Side-chain substitutions in an antibody Fv modelled against a dinitrogenase iron-molybdenum cofactor biosynthesis domain-containing protein from Spirochaetota

Target sequence: MIRAIATDDKLTVSKVFGRARYFAIFKGDDSEPTFLEGTYAAEHGAGTGAAALLAGQGVQEAIGPEFGPKAQEALIQVGIALTIAKAGTSFAELVQR

Starting Fv: VH: EVQLQQSGAELVRPGALVKLSCKASGFGRFSSKVHWVKQRPEQGLELIGWISLGSGKTIYDPKFQDKASITADTSSNTAYLQLSSLTSEDTAVYYCARHNVYRLAYWGQGTTLTVSS VL: DIKMTQSPSSMSASLGESVTITCKASRDISNLLSWYQQKPWKSPKTLIYYATTLADGVPSRFSGSGSGQDYSLTISSLESDDTATYYCLQYFSKLGTFGSGTKLELK

The site combined a hydrophobic patch (I5, F26, I63, F91, L94, V95), bordered by R3, E61 and Q96, with loops carrying K10, L11 and the acidic stretch from D29 to P33. Target residues are written without a prefix, while H: and L: mark the antibody's heavy and light chains, each numbered sequentially. All structures and outcomes here were computed, and none was tested by experiment. Each mutant was built from, and compared with, the best design so far, called the current lead.

The first mutant combined H:F30V and H:Y102K. In CDR-H1, H:F30 had rested against R3, F26, I63, L94 and V95. In CDR-H3, H:Y102 had lain against L11 and P33 and hydrogen-bonded to the K10 backbone and, through its own backbone, to E32. The predicted effect was much weaker binding. No reliable pose emerged, perhaps because two aromatic anchors had gone at once.

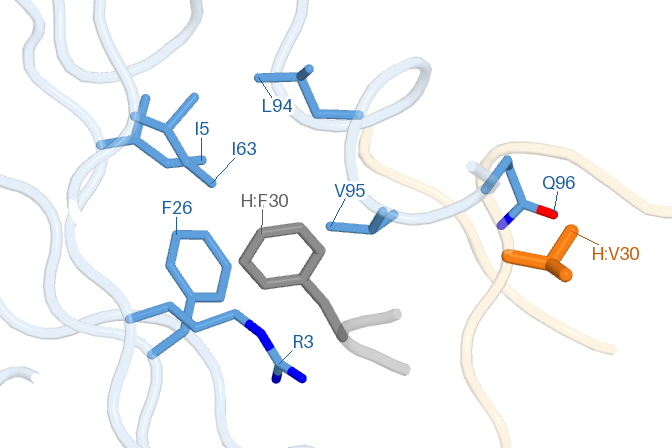
H:F30V overlaid on the earlier pose near F26, I63 and V95, with the old side chain gray, the new one orange and target residues blue. These views use one predicted model apiece and draw its polar contacts as dashes; the description keeps to bonds found in a majority of the models.

H:F30W alone put a larger ring system on the same hydrophobic patch. The model indicated improved binding, and this mutant became the current lead. Tryptophan kept R3, F26, I63 and V95 and reached I5 in place of L94. The broader indole probably filled the patch more completely.

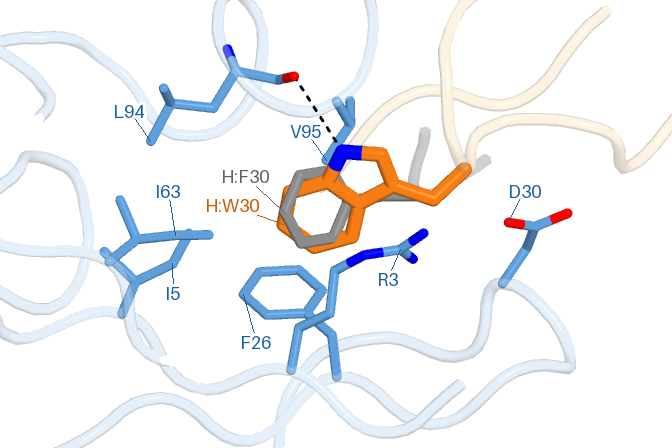
H:F30W with R3, I5, F26, I63 and V95.

H:H99S shortened a CDR-H3 residue that had hydrogen-bonded to E32. This substitution was predicted to worsen binding greatly, and the complex could not be placed with confidence. Serine was probably too short to replace histidine as a partner for the carboxylate.

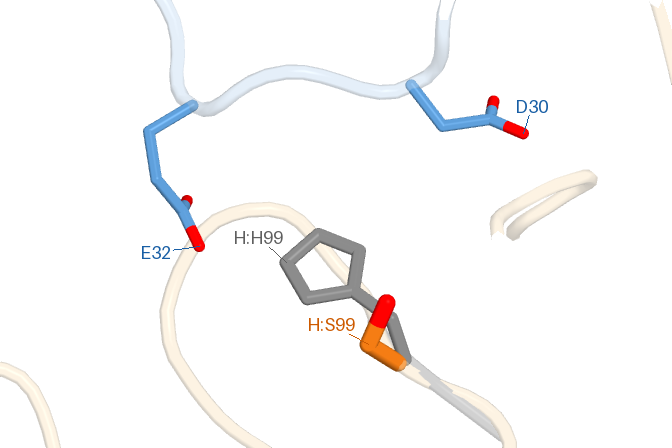
H:H99S overlaid on the earlier pose near D30 and E32.

H:S32R and L:L32R placed arginines at two CDR1 positions that had made no consistent contact with the target. The prediction was an improvement, and both were carried forward. H:R32 only brushed D29, while L:R32 hydrogen-bonded to the P33 backbone. Long, positive side chains plausibly suited this acidic loop, although their separate contributions were unknown.

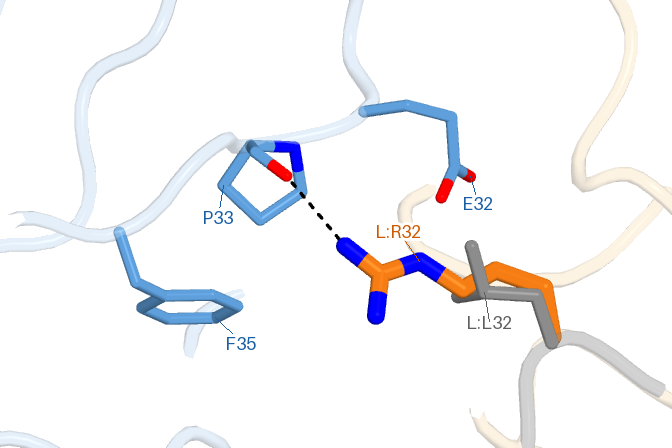
L:L32R with E32, P33 and F35.

L:Y50R and L:Y91K replaced tyrosines that had leaned on K10 and L11, and on E32, respectively. For predicted binding, the pair was very harmful. L:R50 lost L11 and brought its charge close to that of K10, and L:K91 found no stable partner. Despite some new contacts elsewhere, the bond from H:H99 to E32 also disappeared. Repulsion by K10 may have contributed, suggesting that positive charge did not suit every part of the site.

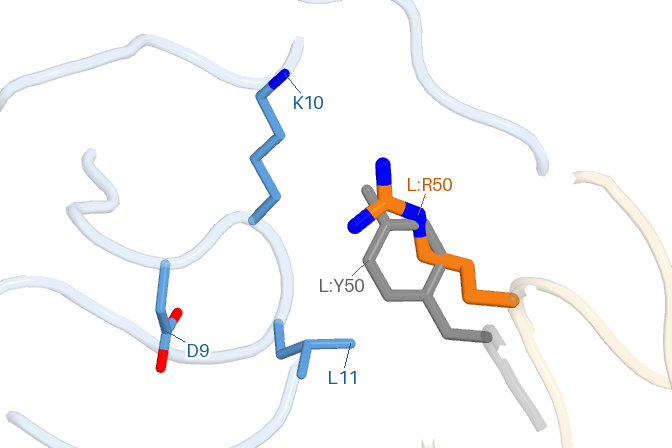
L:Y50R with D9, K10 and L11.

H:G28I was paired with H:Y102F. The glycine had formed a backbone-to-backbone hydrogen bond with Q96, and the tyrosine had bonded to the K10 backbone. The likely effect, by computation, was far weaker binding. H:I28 touched V95 but lost the Q96 bond, and neighboring contacts shifted. H:F102 retained L11 and P33 and added F91, but had no hydroxyl to offer K10. The added nonpolar contact apparently did not repay the lost hydrogen bonds.

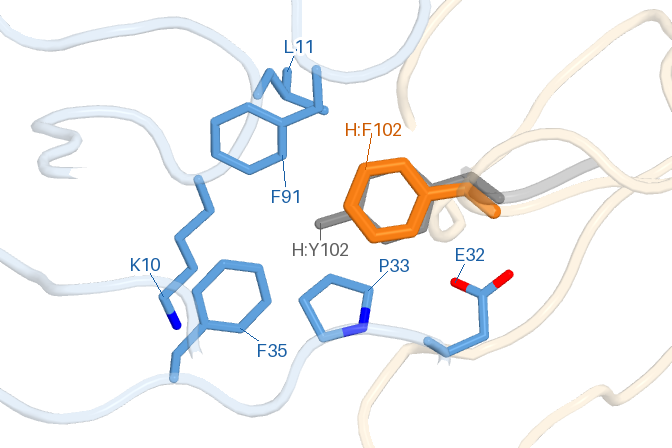
H:Y102F with K10, L11, P33 and F91.

H:S55R and H:Y102N changed a CDR-H2 serine that had hydrogen-bonded to D29 and the tyrosine lying over L11 and P33. The model returned severely impaired binding and no dependable pose. Asparagine could hardly cover the same surface as a ring, and arginine may have been too long for the serine's place, despite its complementary charge.

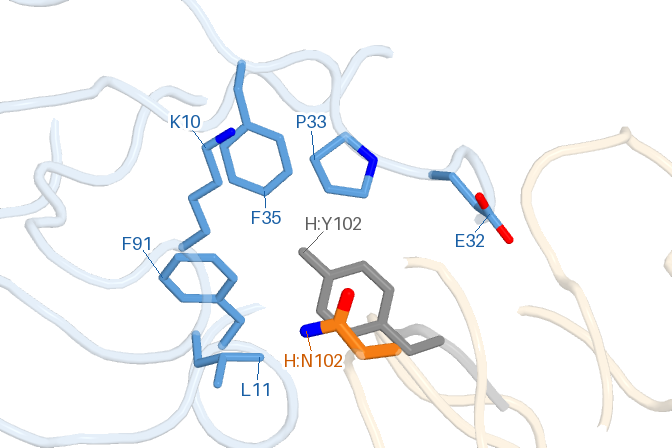
H:Y102N with K10, L11, E32 and P33.

In the next mutant, H:N100G removed a side chain that had sat against A92 and bonded to its backbone, while L:R32Y replaced the arginine bonded to the P33 backbone. The pair was expected to worsen binding sharply. L:Y32 preserved that bond, but H:G100 scarcely reached A92, and contacts from other residues to F91, V95 and Q96 were lost. Glycine may have loosened CDR-H3, though the lost positive charge could also have mattered.

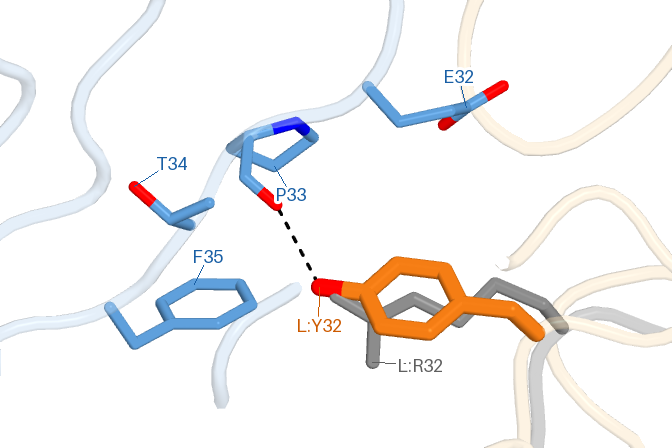
L:R32Y with E32, P33, T34 and F35.

H:Y102F returned alongside H:R103H. The tyrosine had linked K10, L11 and P33, whereas the arginine had only grazed E32 and A92. The prediction was a large impairment, with no well-defined complex. Removal of the hydroxyl was again a suspect, but so was the loss of a positive charge near E32.

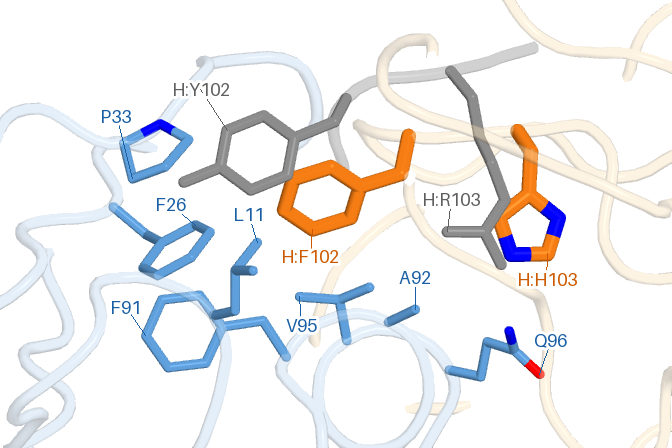
H:Y102F and H:R103H with L11, P33, F91 and A92.

H:N100K and L:Y91Q replaced the asparagine bonded to A92 and the tyrosine resting against E32. For modelled binding, these substitutions were harmful. H:K100 touched A92 and Q96 without the hydrogen bond, and L:Q91 kept only a marginal contact with E32. Either loss could have accounted for the decline.

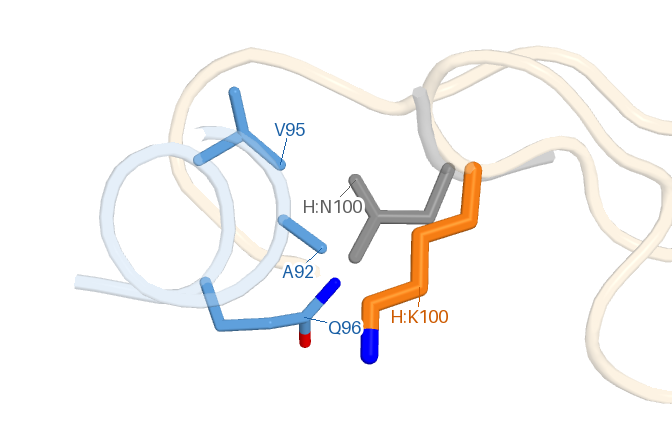
H:N100K with A92, V95 and Q96.

H:N100R and H:Y106W enlarged the same asparagine and a tyrosine that had just skimmed Q96. The predicted effect was much weaker binding. H:R100 kept the A92 bond and H:W106 settled against Q96, yet H:S31 lost V95, H:R98 lost its bond to Q96, and L:R32 lost its bond to P33. The extra bulk may have displaced the surrounding loops.

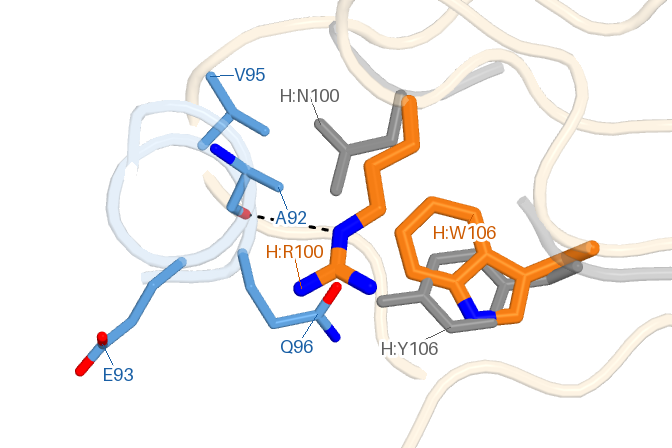
H:N100R and H:Y106W with A92, E93, V95 and Q96.

H:V101I added a carbon to a valine nestled against F26, F91 and V95, while L:Y50T removed the ring beside K10 and L11. The model indicated greatly impaired binding and gave no trustworthy pose. Crowding around the isoleucine and lost coverage of L11 were both possible causes.

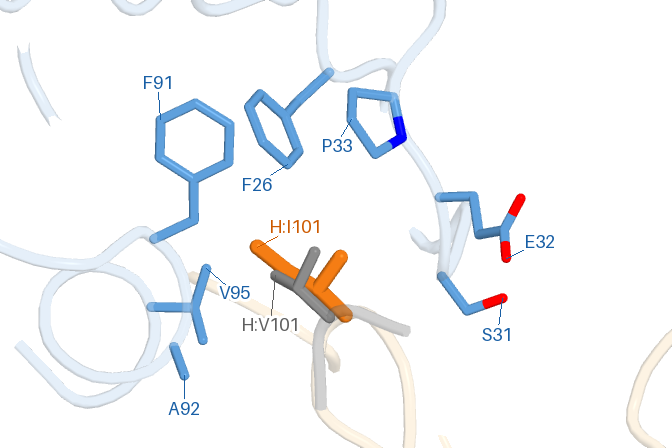
H:V101I with F26, F91, A92 and V95.

H:F27L and H:S55Q altered a phenylalanine in light contact with Q96 and the serine bonded to D29. This pair was expected to worsen binding. H:L27 remained peripheral, while H:Q55 lost the hydrogen bonds and only brushed D29. As with arginine earlier, a longer side chain seemed poorly suited to so close an approach.

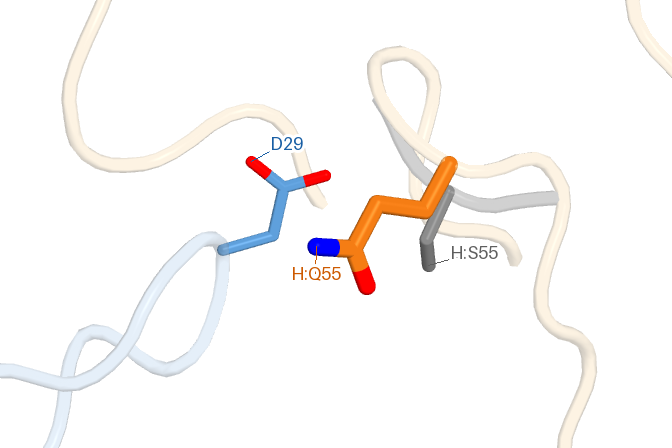
H:S55Q with D29.

H:R98Q and L:Y91T replaced an arginine bonded to Q96 and the tyrosine against E32. The prediction was an improvement, and both substitutions entered the current lead. H:Q98 retained little contact with Q96, but L:T91 both touched E32 and hydrogen-bonded to it. L:R32 also gained a salt bridge to E32, and the H:H99 backbone bonded to the target's S31. The compact threonine may have let these partners close around the loop, although neither substitution was tested alone.

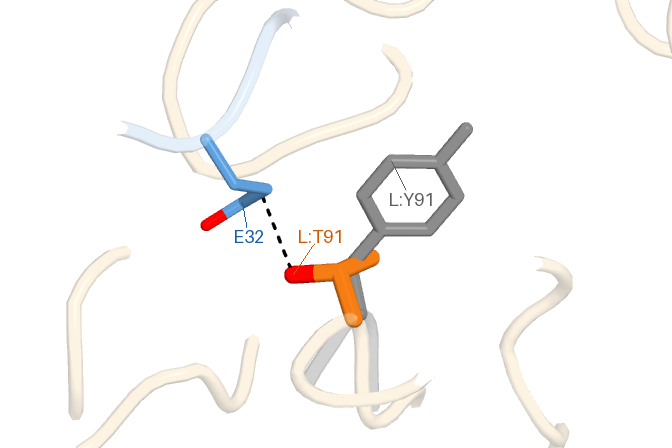
L:Y91T with E32.

H:S31I replaced a serine that had touched V95 and hydrogen-bonded to Q96. For predicted binding, it was essentially inconsequential, and the current lead kept serine. Isoleucine lost the bond but contacted both V95 and the target's S31, so the exchange was probably about even.

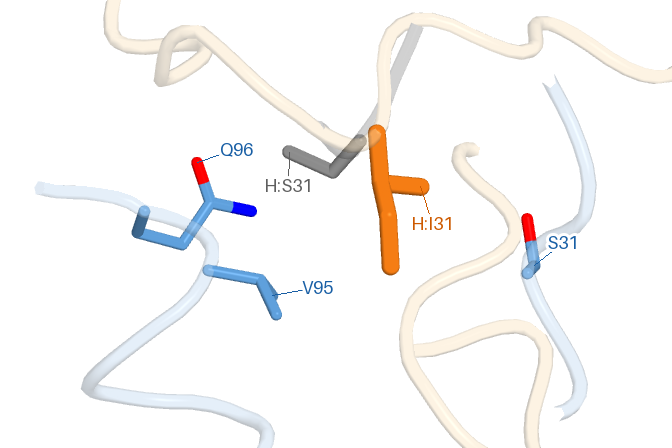
H:S31I with the target's S31, V95 and Q96.

H:Y102W and L:T91S changed the tyrosine bonded to the K10 backbone and the threonine bonded to E32. The predicted effect was far weaker binding. H:W102 reached F35 and gained a bond to E32, but lost the one to K10. L:S91 hardly touched E32, and H:H99 lost its contacts with the target's S31. Serine's hydroxyl did not reproduce the threonine bond, perhaps because the methyl group had helped position it or because the tryptophan shifted the loop.

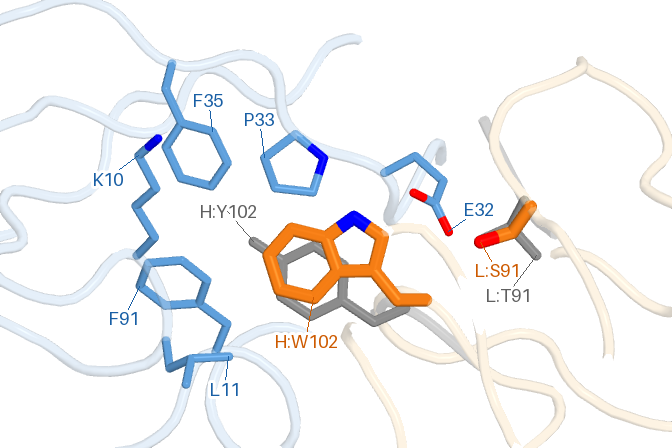
H:Y102W and L:T91S with K10, L11, E32, P33 and F35.

The best design overall carried H:F30W, H:S32R, H:R98Q, L:L32R and L:Y91T. It was predicted to bind far better than the starting Fv, with a confidently modelled interface.

Final Fv: VH: EVQLQQSGAELVRPGALVKLSCKASGFGRWSRKVHWVKQRPEQGLELIGWISLGSGKTIYDPKFQDKASITADTSSNTAYLQLSSLTSEDTAVYYCAQHNVYRLAYWGQGTTLTVSS VL: DIKMTQSPSSMSASLGESVTITCKASRDISNRLSWYQQKPWKSPKTLIYYATTLADGVPSRFSGSGSGQDYSLTISSLESDDTATYYCLQTFSKLGTFGSGTKLELK

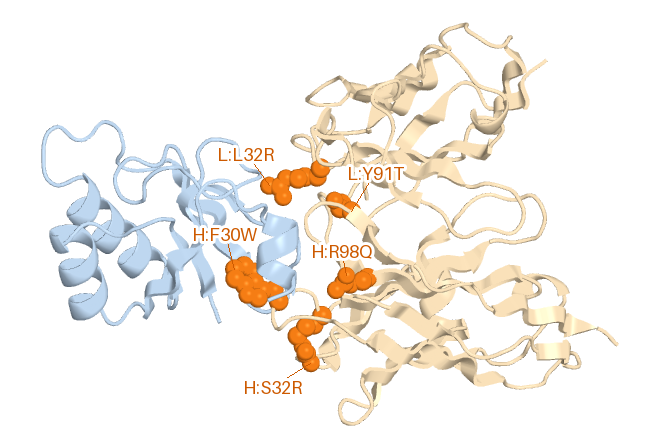
The final complex, with the target pale blue, the antibody pale orange and side chains differing from the start shown as orange spheres.

For this target, the predictions favored a large aromatic residue at H:30, with tryptophan covering I5, F26, I63 and V95, and a compact valine at H:101 against F26, F91 and V95. They favored surrounding E32 with hydrogen-bond donors and positive charge, supplied by H:H99, L:T91 and L:R32. Tyrosines at H:102 and L:50 covered L11, the former also bonding to the K10 backbone. Serines at H:52 and H:55 met D29, H:N100 sat against A92, and H:R29 formed a salt bridge with E61 throughout the best design's CDR-H1 approach, while H:31 tolerated either serine or isoleucine.

The predictions argued most directly against shortening H:H99 to serine. They also disfavored replacing H:Y102 or H:N100, lengthening H:S55, and placing positive charge beside K10, though those lessons came from paired substitutions and were less certain. Added bulk or new contacts were generally not favored when they came at the expense of existing hydrogen bonds.